The carbon storage regulator of Alphaproteobacteria posed a problem of mixed chemistry. Its site interleaved hydrophobic side chains with arginines and an aspartate, so a binder had to cover nonpolar surface without burying charges unpaired.

Target sequence: MALILGVKIGDVVDVAERWVAVLSIDTRESATLIGSGGQKITVSSDQMTQVAPDVWIGLGPDAATSRLRLVFDAPRHIPITRRHD

Starting antibody Fv: VH: EVQLLESGGGVVQPGGSLRLSCAASGFTFSKYEMNWVRQAPGRGLEWVSAISDDGDYTYYADSVKGRFTISRDNSKNTLYLQMNSLRAEDTAVYYCAKERKLFPGVDADDLHPYWGQGTLVTVSS VL: DIVMTQSPLSLPVTPGEPASISCRSSQSLDDPDDDLNPDWYLQKPGQSPQLLIYLVSYRESGVPDRFSGSGSGTDFTLKISRVEAEDVGVYYCMQMSYDGTTFGQGTRLEIK

H: and L: mark the binder's heavy and light chains, and unprefixed residues belong to the target. Numbering is sequential along each chain. All structures, and every verdict on binding, came from computation rather than measurement. Each variant was made from the best design so far, called the parent.

The first variant was H:F103R + L:V56I + L:Y98H. H:Phe103 had rested against Met48 and Trp56, L:Tyr98 against Pro79 and Ile80, while L:Val56 lacked a steady partner. Predicted affinity rose, and this became the parent. H:Arg103 kept the Trp56 contact and formed a salt bridge with Asp73, L:Ile56 reached Ile4, and L:His98 met Met1 and the Arg76 backbone. Arginine plausibly suited an aromatic ring beside a carboxylate, although no edit was isolated.

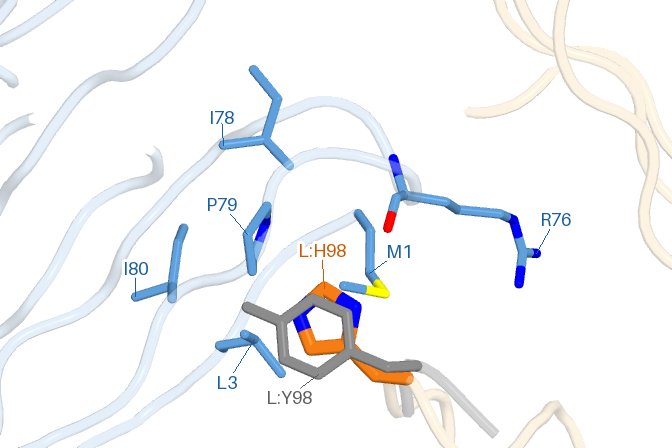
L:Y98H near Met1, Arg76, Pro79 and Ile80, with the old side chain gray, the new orange and the target blue. Dashes in these pictures mark polar contacts in a single prediction; the text counts only contacts that most of the models share.

H:R103K + L:Y58E altered that arginine and a tyrosine lying on Gly60 and Pro61. Predicted affinity fell sharply, and no reliable complex emerged. Lysine keeps the charge but lacks arginine's flat guanidinium, and glutamate covers proline poorly, so either could have been responsible.

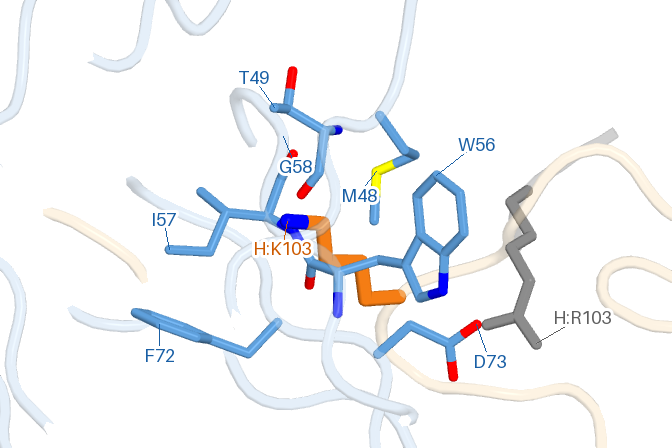
H:R103K laid onto the parent's pose, near Met48, Trp56 and Asp73.

H:R103G + L:M96W replaced the same arginine and a methionine touching Met1 and Arg76. Predicted affinity decreased. Glycine held Asp73 only through its backbone, while tryptophan touched Met1 and Ala2, and heavy-chain bonds to Arg76 disappeared. Lost polar pairing at either site probably mattered.

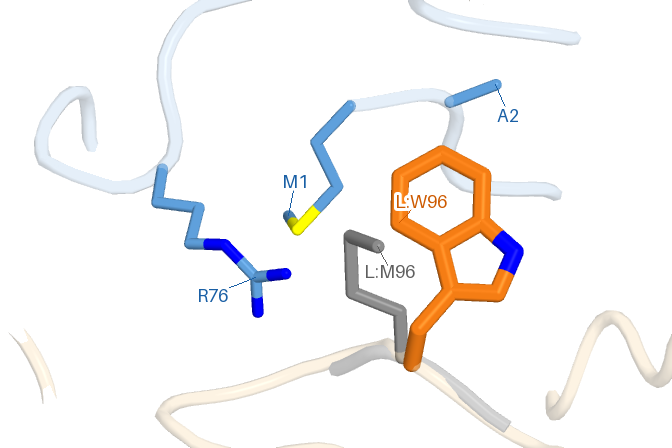
L:M96W beside Met1, Ala2 and Arg76.

L:M96Q + L:S97T changed that methionine and a serine that grazed Met1. The pair was expected to help and was carried forward. L:Gln96 stayed against Met1, and the backbones of L:Thr97 and L:Gly100 hydrogen-bonded to Arg76. These bonds may have outweighed the loss of a salt bridge between H:Glu99 and Arg76.

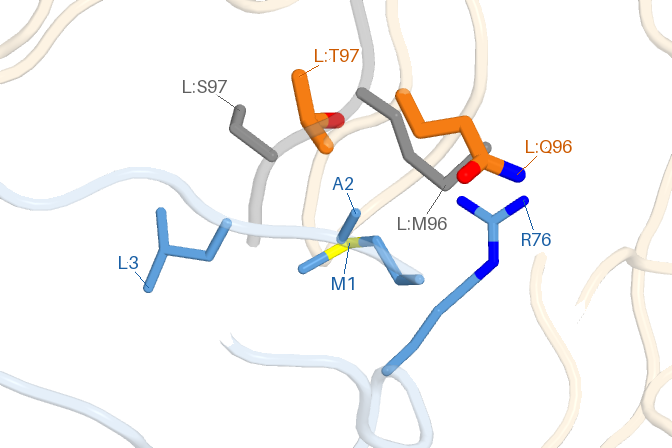
L:M96Q + L:S97T with Met1, Ala2, Leu3 and Arg76.

In L:D33A + L:Y58N, the outgoing aspartate had paired with Arg67 and the tyrosine had covered Pro61. Predicted affinity fell. Neither smaller replacement found a lasting contact, suggesting that the charge pair, the ring or both had been useful.

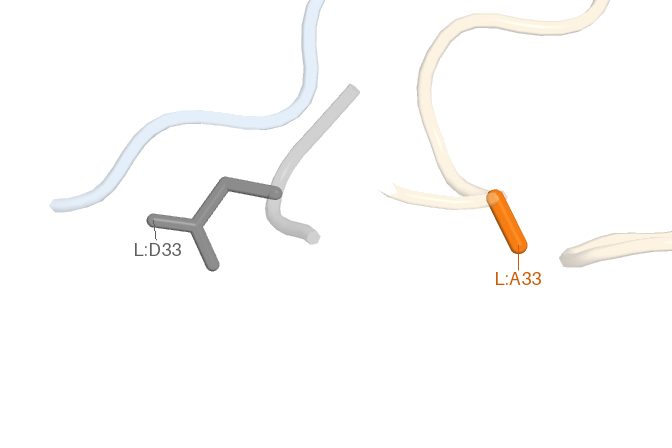
L:D33A, with the parent laid onto the new pose and no target residue near enough to draw.

H:Y59V + L:L55W + L:Q96M edited residues touching Arg76, Val71 and Met1, respectively. Predicted affinity dropped steeply, and the binder could not be placed with confidence. Methionine had been accommodated earlier, so suspicion fell mainly on the missing tyrosine ring or the bulky tryptophan.

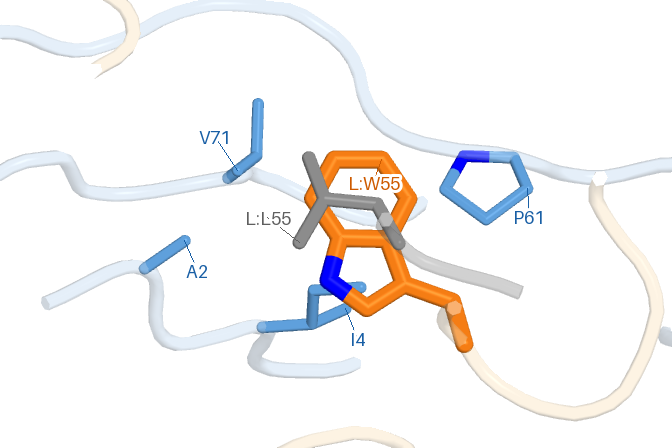
L:L55W among Ala2, Ile4, Pro61 and Val71.

H:K101V + H:L111N replaced a lysine that brushed Asp73 and a leucine with no stable target contact. Predicted affinity increased, and both edits entered the parent. The new residues were no more engaged than the old, but H:Arg103 now also packed against Asp73. An indirect effect on loop shape was possible, though the contacts offered little explanation.

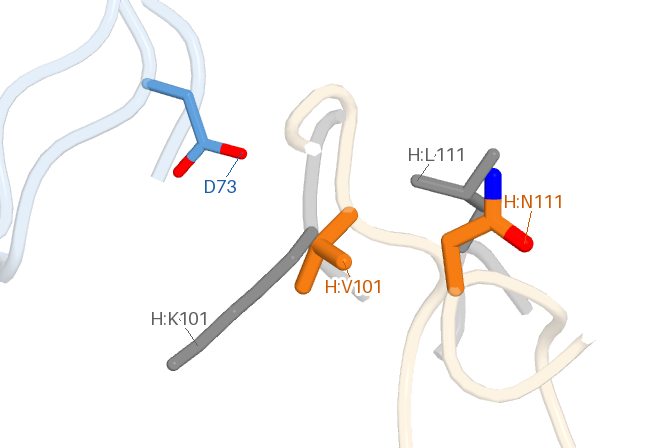
H:K101V + H:L111N, shown with Asp73.

Next came H:A50V + H:R103Q + L:N37T. The alanine had skimmed Arg76, the arginine had held Trp56 and Asp73, and the asparagine had touched Ile4 and bonded to the Ala2 backbone. A large decrease in predicted affinity followed, with no trustworthy pose. Glutamine cannot form a salt bridge and threonine may not have reached the backbone, but the causes were inseparable.

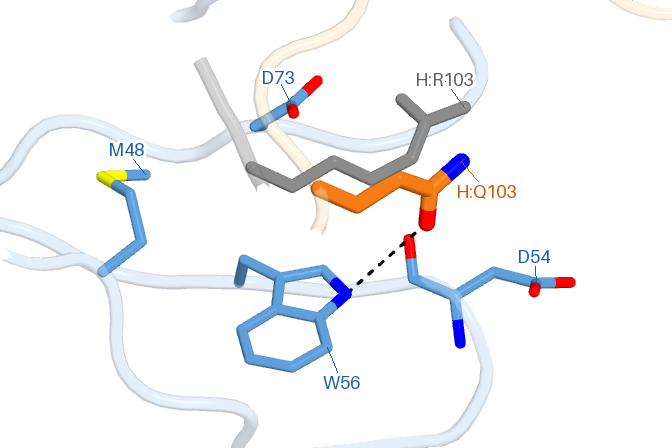
H:R103Q near Met48, Asp54, Trp56 and Asp73.

L:D31G + L:Q96N removed an aspartate paired with Arg82 and shortened the glutamine on Met1. This was expected to hurt badly. L:Asn96 kept Met1 and bonded to Arg76, but glycine made no steady contact, and the bridge from L:Asp33 to Arg67 also broke. The new hydrogen bond apparently could not repay the lost charge pairs.

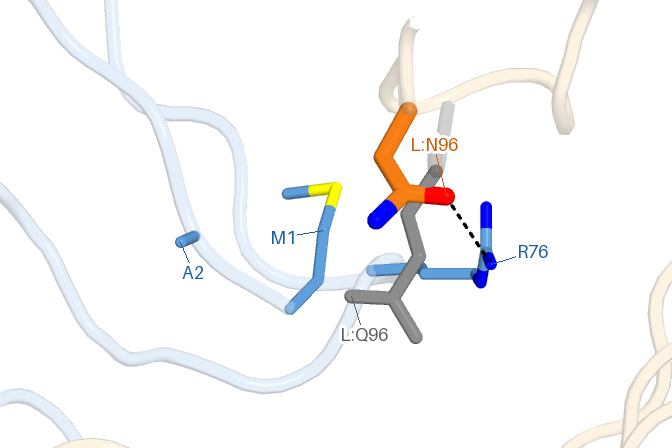
L:Q96N beside Met1, Ala2 and Arg76.

H:Y57R + H:Y59E + L:I56L changed side chains resting on His77, Arg76 and Pro61, respectively. Predicted affinity fell far below the parent's, leaving no dependable structure to inspect. Trading both aromatic rings for flexible, charged groups may have removed useful packing.

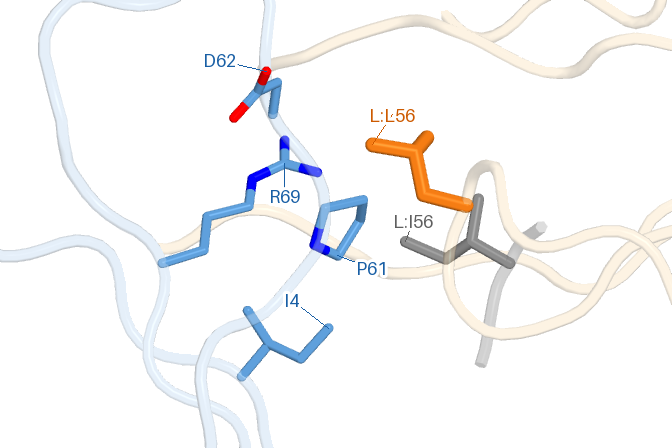
L:I56L near Ile4, Pro61, Asp62 and Arg69.

L:D31S + L:L55P + L:Y58W altered a partner of Arg82, a leucine nestled among Ile4, Pro61 and Val71, and the tyrosine on Pro61. Predicted affinity decreased greatly. The binder shifted: tryptophan covered Gly60 and Pro61, but proline retained only Ile4 and serine lost Arg82. Poorer hydrophobic fit and weaker charge pairing probably combined.

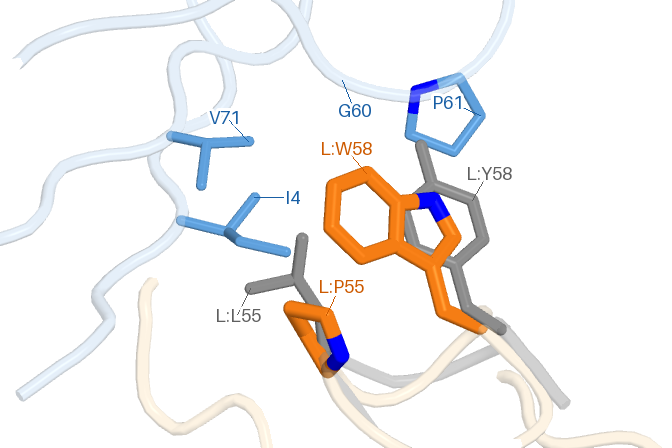
L:L55P + L:Y58W near Ile4, Gly60, Pro61 and Val71, with the parent laid onto the new pose.

In H:N35G + L:D34N, the old asparagine had lightly touched Arg76, and the aspartate had contacted Leu5 and paired with Arg82. The fall in predicted affinity was large. Glycine had no steady partner, L:Asn34 only grazed Leu5, and both L:Asp31 and L:Asp33 lost their salt bridges. This wider disturbance of the acidic loop was a likely cause, despite new hydrogen bonds.

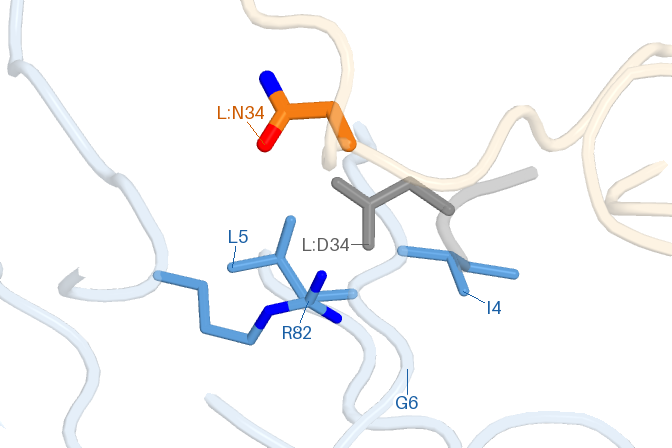
L:D34N with Ile4, Leu5, Gly6 and Arg82.

L:D33T + L:L36F replaced the aspartate that engaged Arg67 and the Gly6 backbone, along with a leucine lacking regular target contact. Predicted affinity fell. Neither new residue engaged the target, and neighboring salt bridges to Arg82 and Arg69 vanished, again suggesting that the loop's contacts were interdependent.

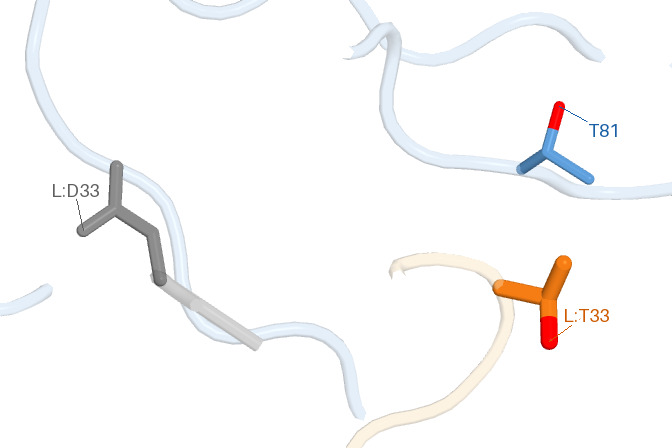
L:D33T near Thr81, with the parent laid onto the new pose.

H:Y59F + L:D34G + L:S57A edited the tyrosine on Arg76, the aspartate at Leu5 and Arg82, and a serine at the edge of Pro61. Predicted affinity was essentially unchanged, and the parent was retained. Phenylalanine still lay against Arg76, alanine settled on Pro61, and glycine gave up the salt bridge. Unless the edits offset one another, the tyrosine hydroxyl and this carboxylate were dispensable, so lost charge alone was unlikely to explain the variant containing L:D34N.

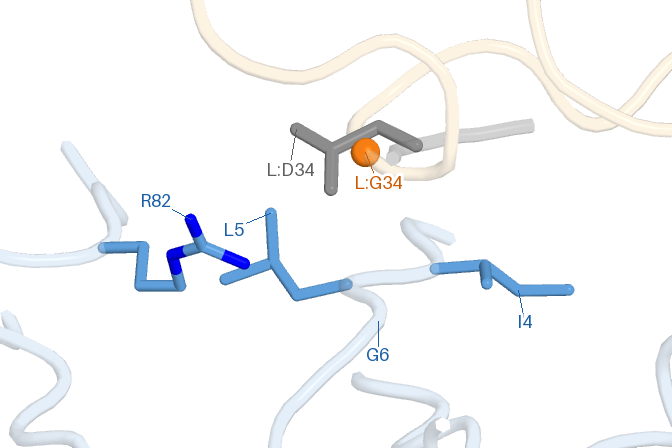
L:D34G with Ile4, Leu5, Gly6 and Arg82.

L:D31H + L:Y58F exchanged the other aspartate paired with Arg82 and the tyrosine covering Pro61. The combination was expected to hurt. Phenylalanine preserved the proline contact, whereas histidine lay against His84 with no salt bridge, making the missing carboxylate the likelier cause.

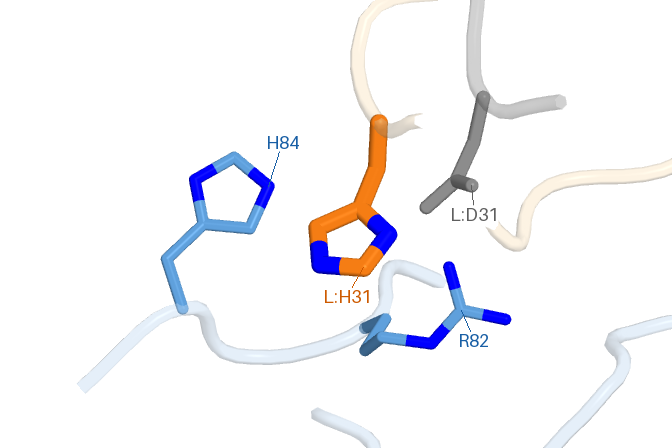
L:D31H beside Arg82 and His84.

H:Y57H + L:T101Y replaced a tyrosine on His77 and a threonine hydrogen-bonded to Arg76. Predicted affinity decreased. Both newcomers packed against and bonded to those same partners, so local contacts did not explain the result. Elsewhere, L:Leu55 lost Val71 and L:Ile56 lost Pro61, perhaps reflecting a poorer overall fit.

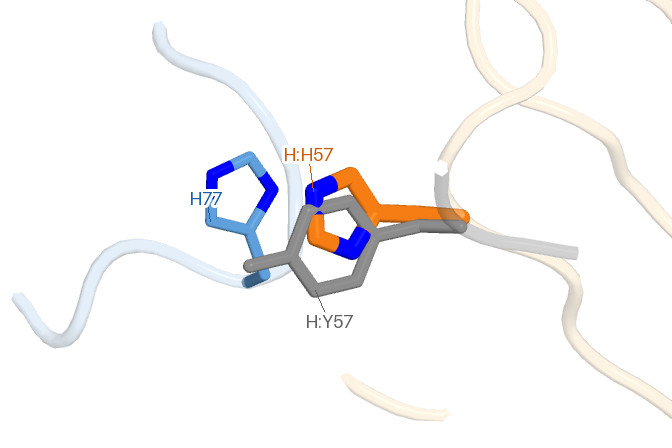
H:Y57H beside His77.

H:Y59E + L:L36A changed the tyrosine on Arg76 and the leucine without a steady partner. Predicted affinity fell markedly. Glutamate scarcely reached Arg76 despite its opposite charge, alanine remained unengaged, and H:Glu33 stopped packing on Arg76. Since only phenylalanine had been tolerated in place of this tyrosine, an aromatic face seemed more valuable here than a negative charge.

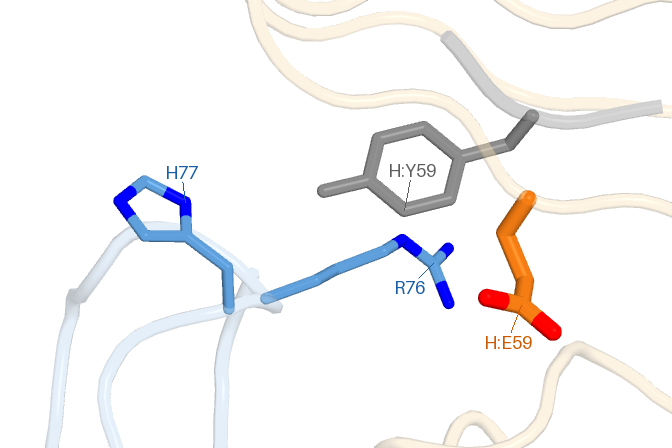
H:Y59E near Arg76 and His77.

The best design carried H:K101V + H:F103R + H:L111N + L:V56I + L:M96Q + L:S97T + L:Y98H. Its predicted affinity was far above that of the start, and its interface was modelled with confidence.

Final sequence: VH: EVQLLESGGGVVQPGGSLRLSCAASGFTFSKYEMNWVRQAPGRGLEWVSAISDDGDYTYYADSVKGRFTISRDNSKNTLYLQMNSLRAEDTAVYYCAKERVLRPGVDADDNHPYWGQGTLVTVSS VL: DIVMTQSPLSLPVTPGEPASISCRSSQSLDDPDDDLNPDWYLQKPGQSPQLLIYLISYRESGVPDRFSGSGSGTDFTLKISRVEAEDVGVYYCMQQTHDGTTFGQGTRLEIK

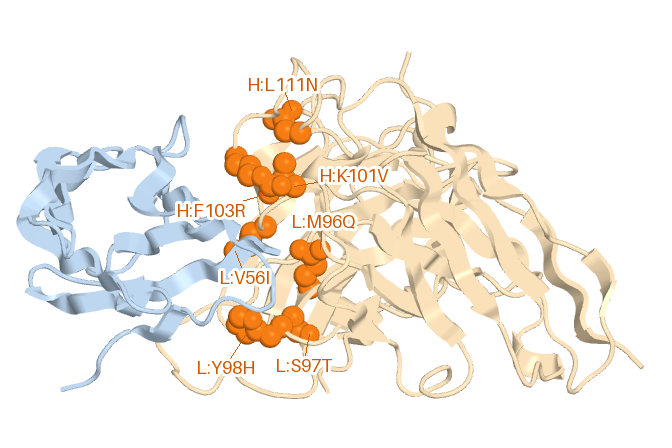
The final complex, with the target pale blue, the binder pale orange and side chains differing from the start as orange spheres.

Because edits always came in groups, the preferences of single positions remained inferences. The predictions favored arginine at H:103, against Trp56 and Asp73, and aspartates at L:31 and L:33, facing Arg82 and Arg67. Around Arg76 they favored an aromatic ring at H:59 and hydrogen bonds from the loop bearing L:Gln96, L:Thr97 and L:His98. The patch of Ile4, Pro61 and Val71 was best served by aliphatic side chains at L:55 and L:56, with tyrosine at L:58. They weighed against replacing H:Arg103, neutralizing L:Asp31 or L:Asp33, putting proline or tryptophan at L:55, and giving up the ring at H:59 merely to offer an arginine an opposite charge.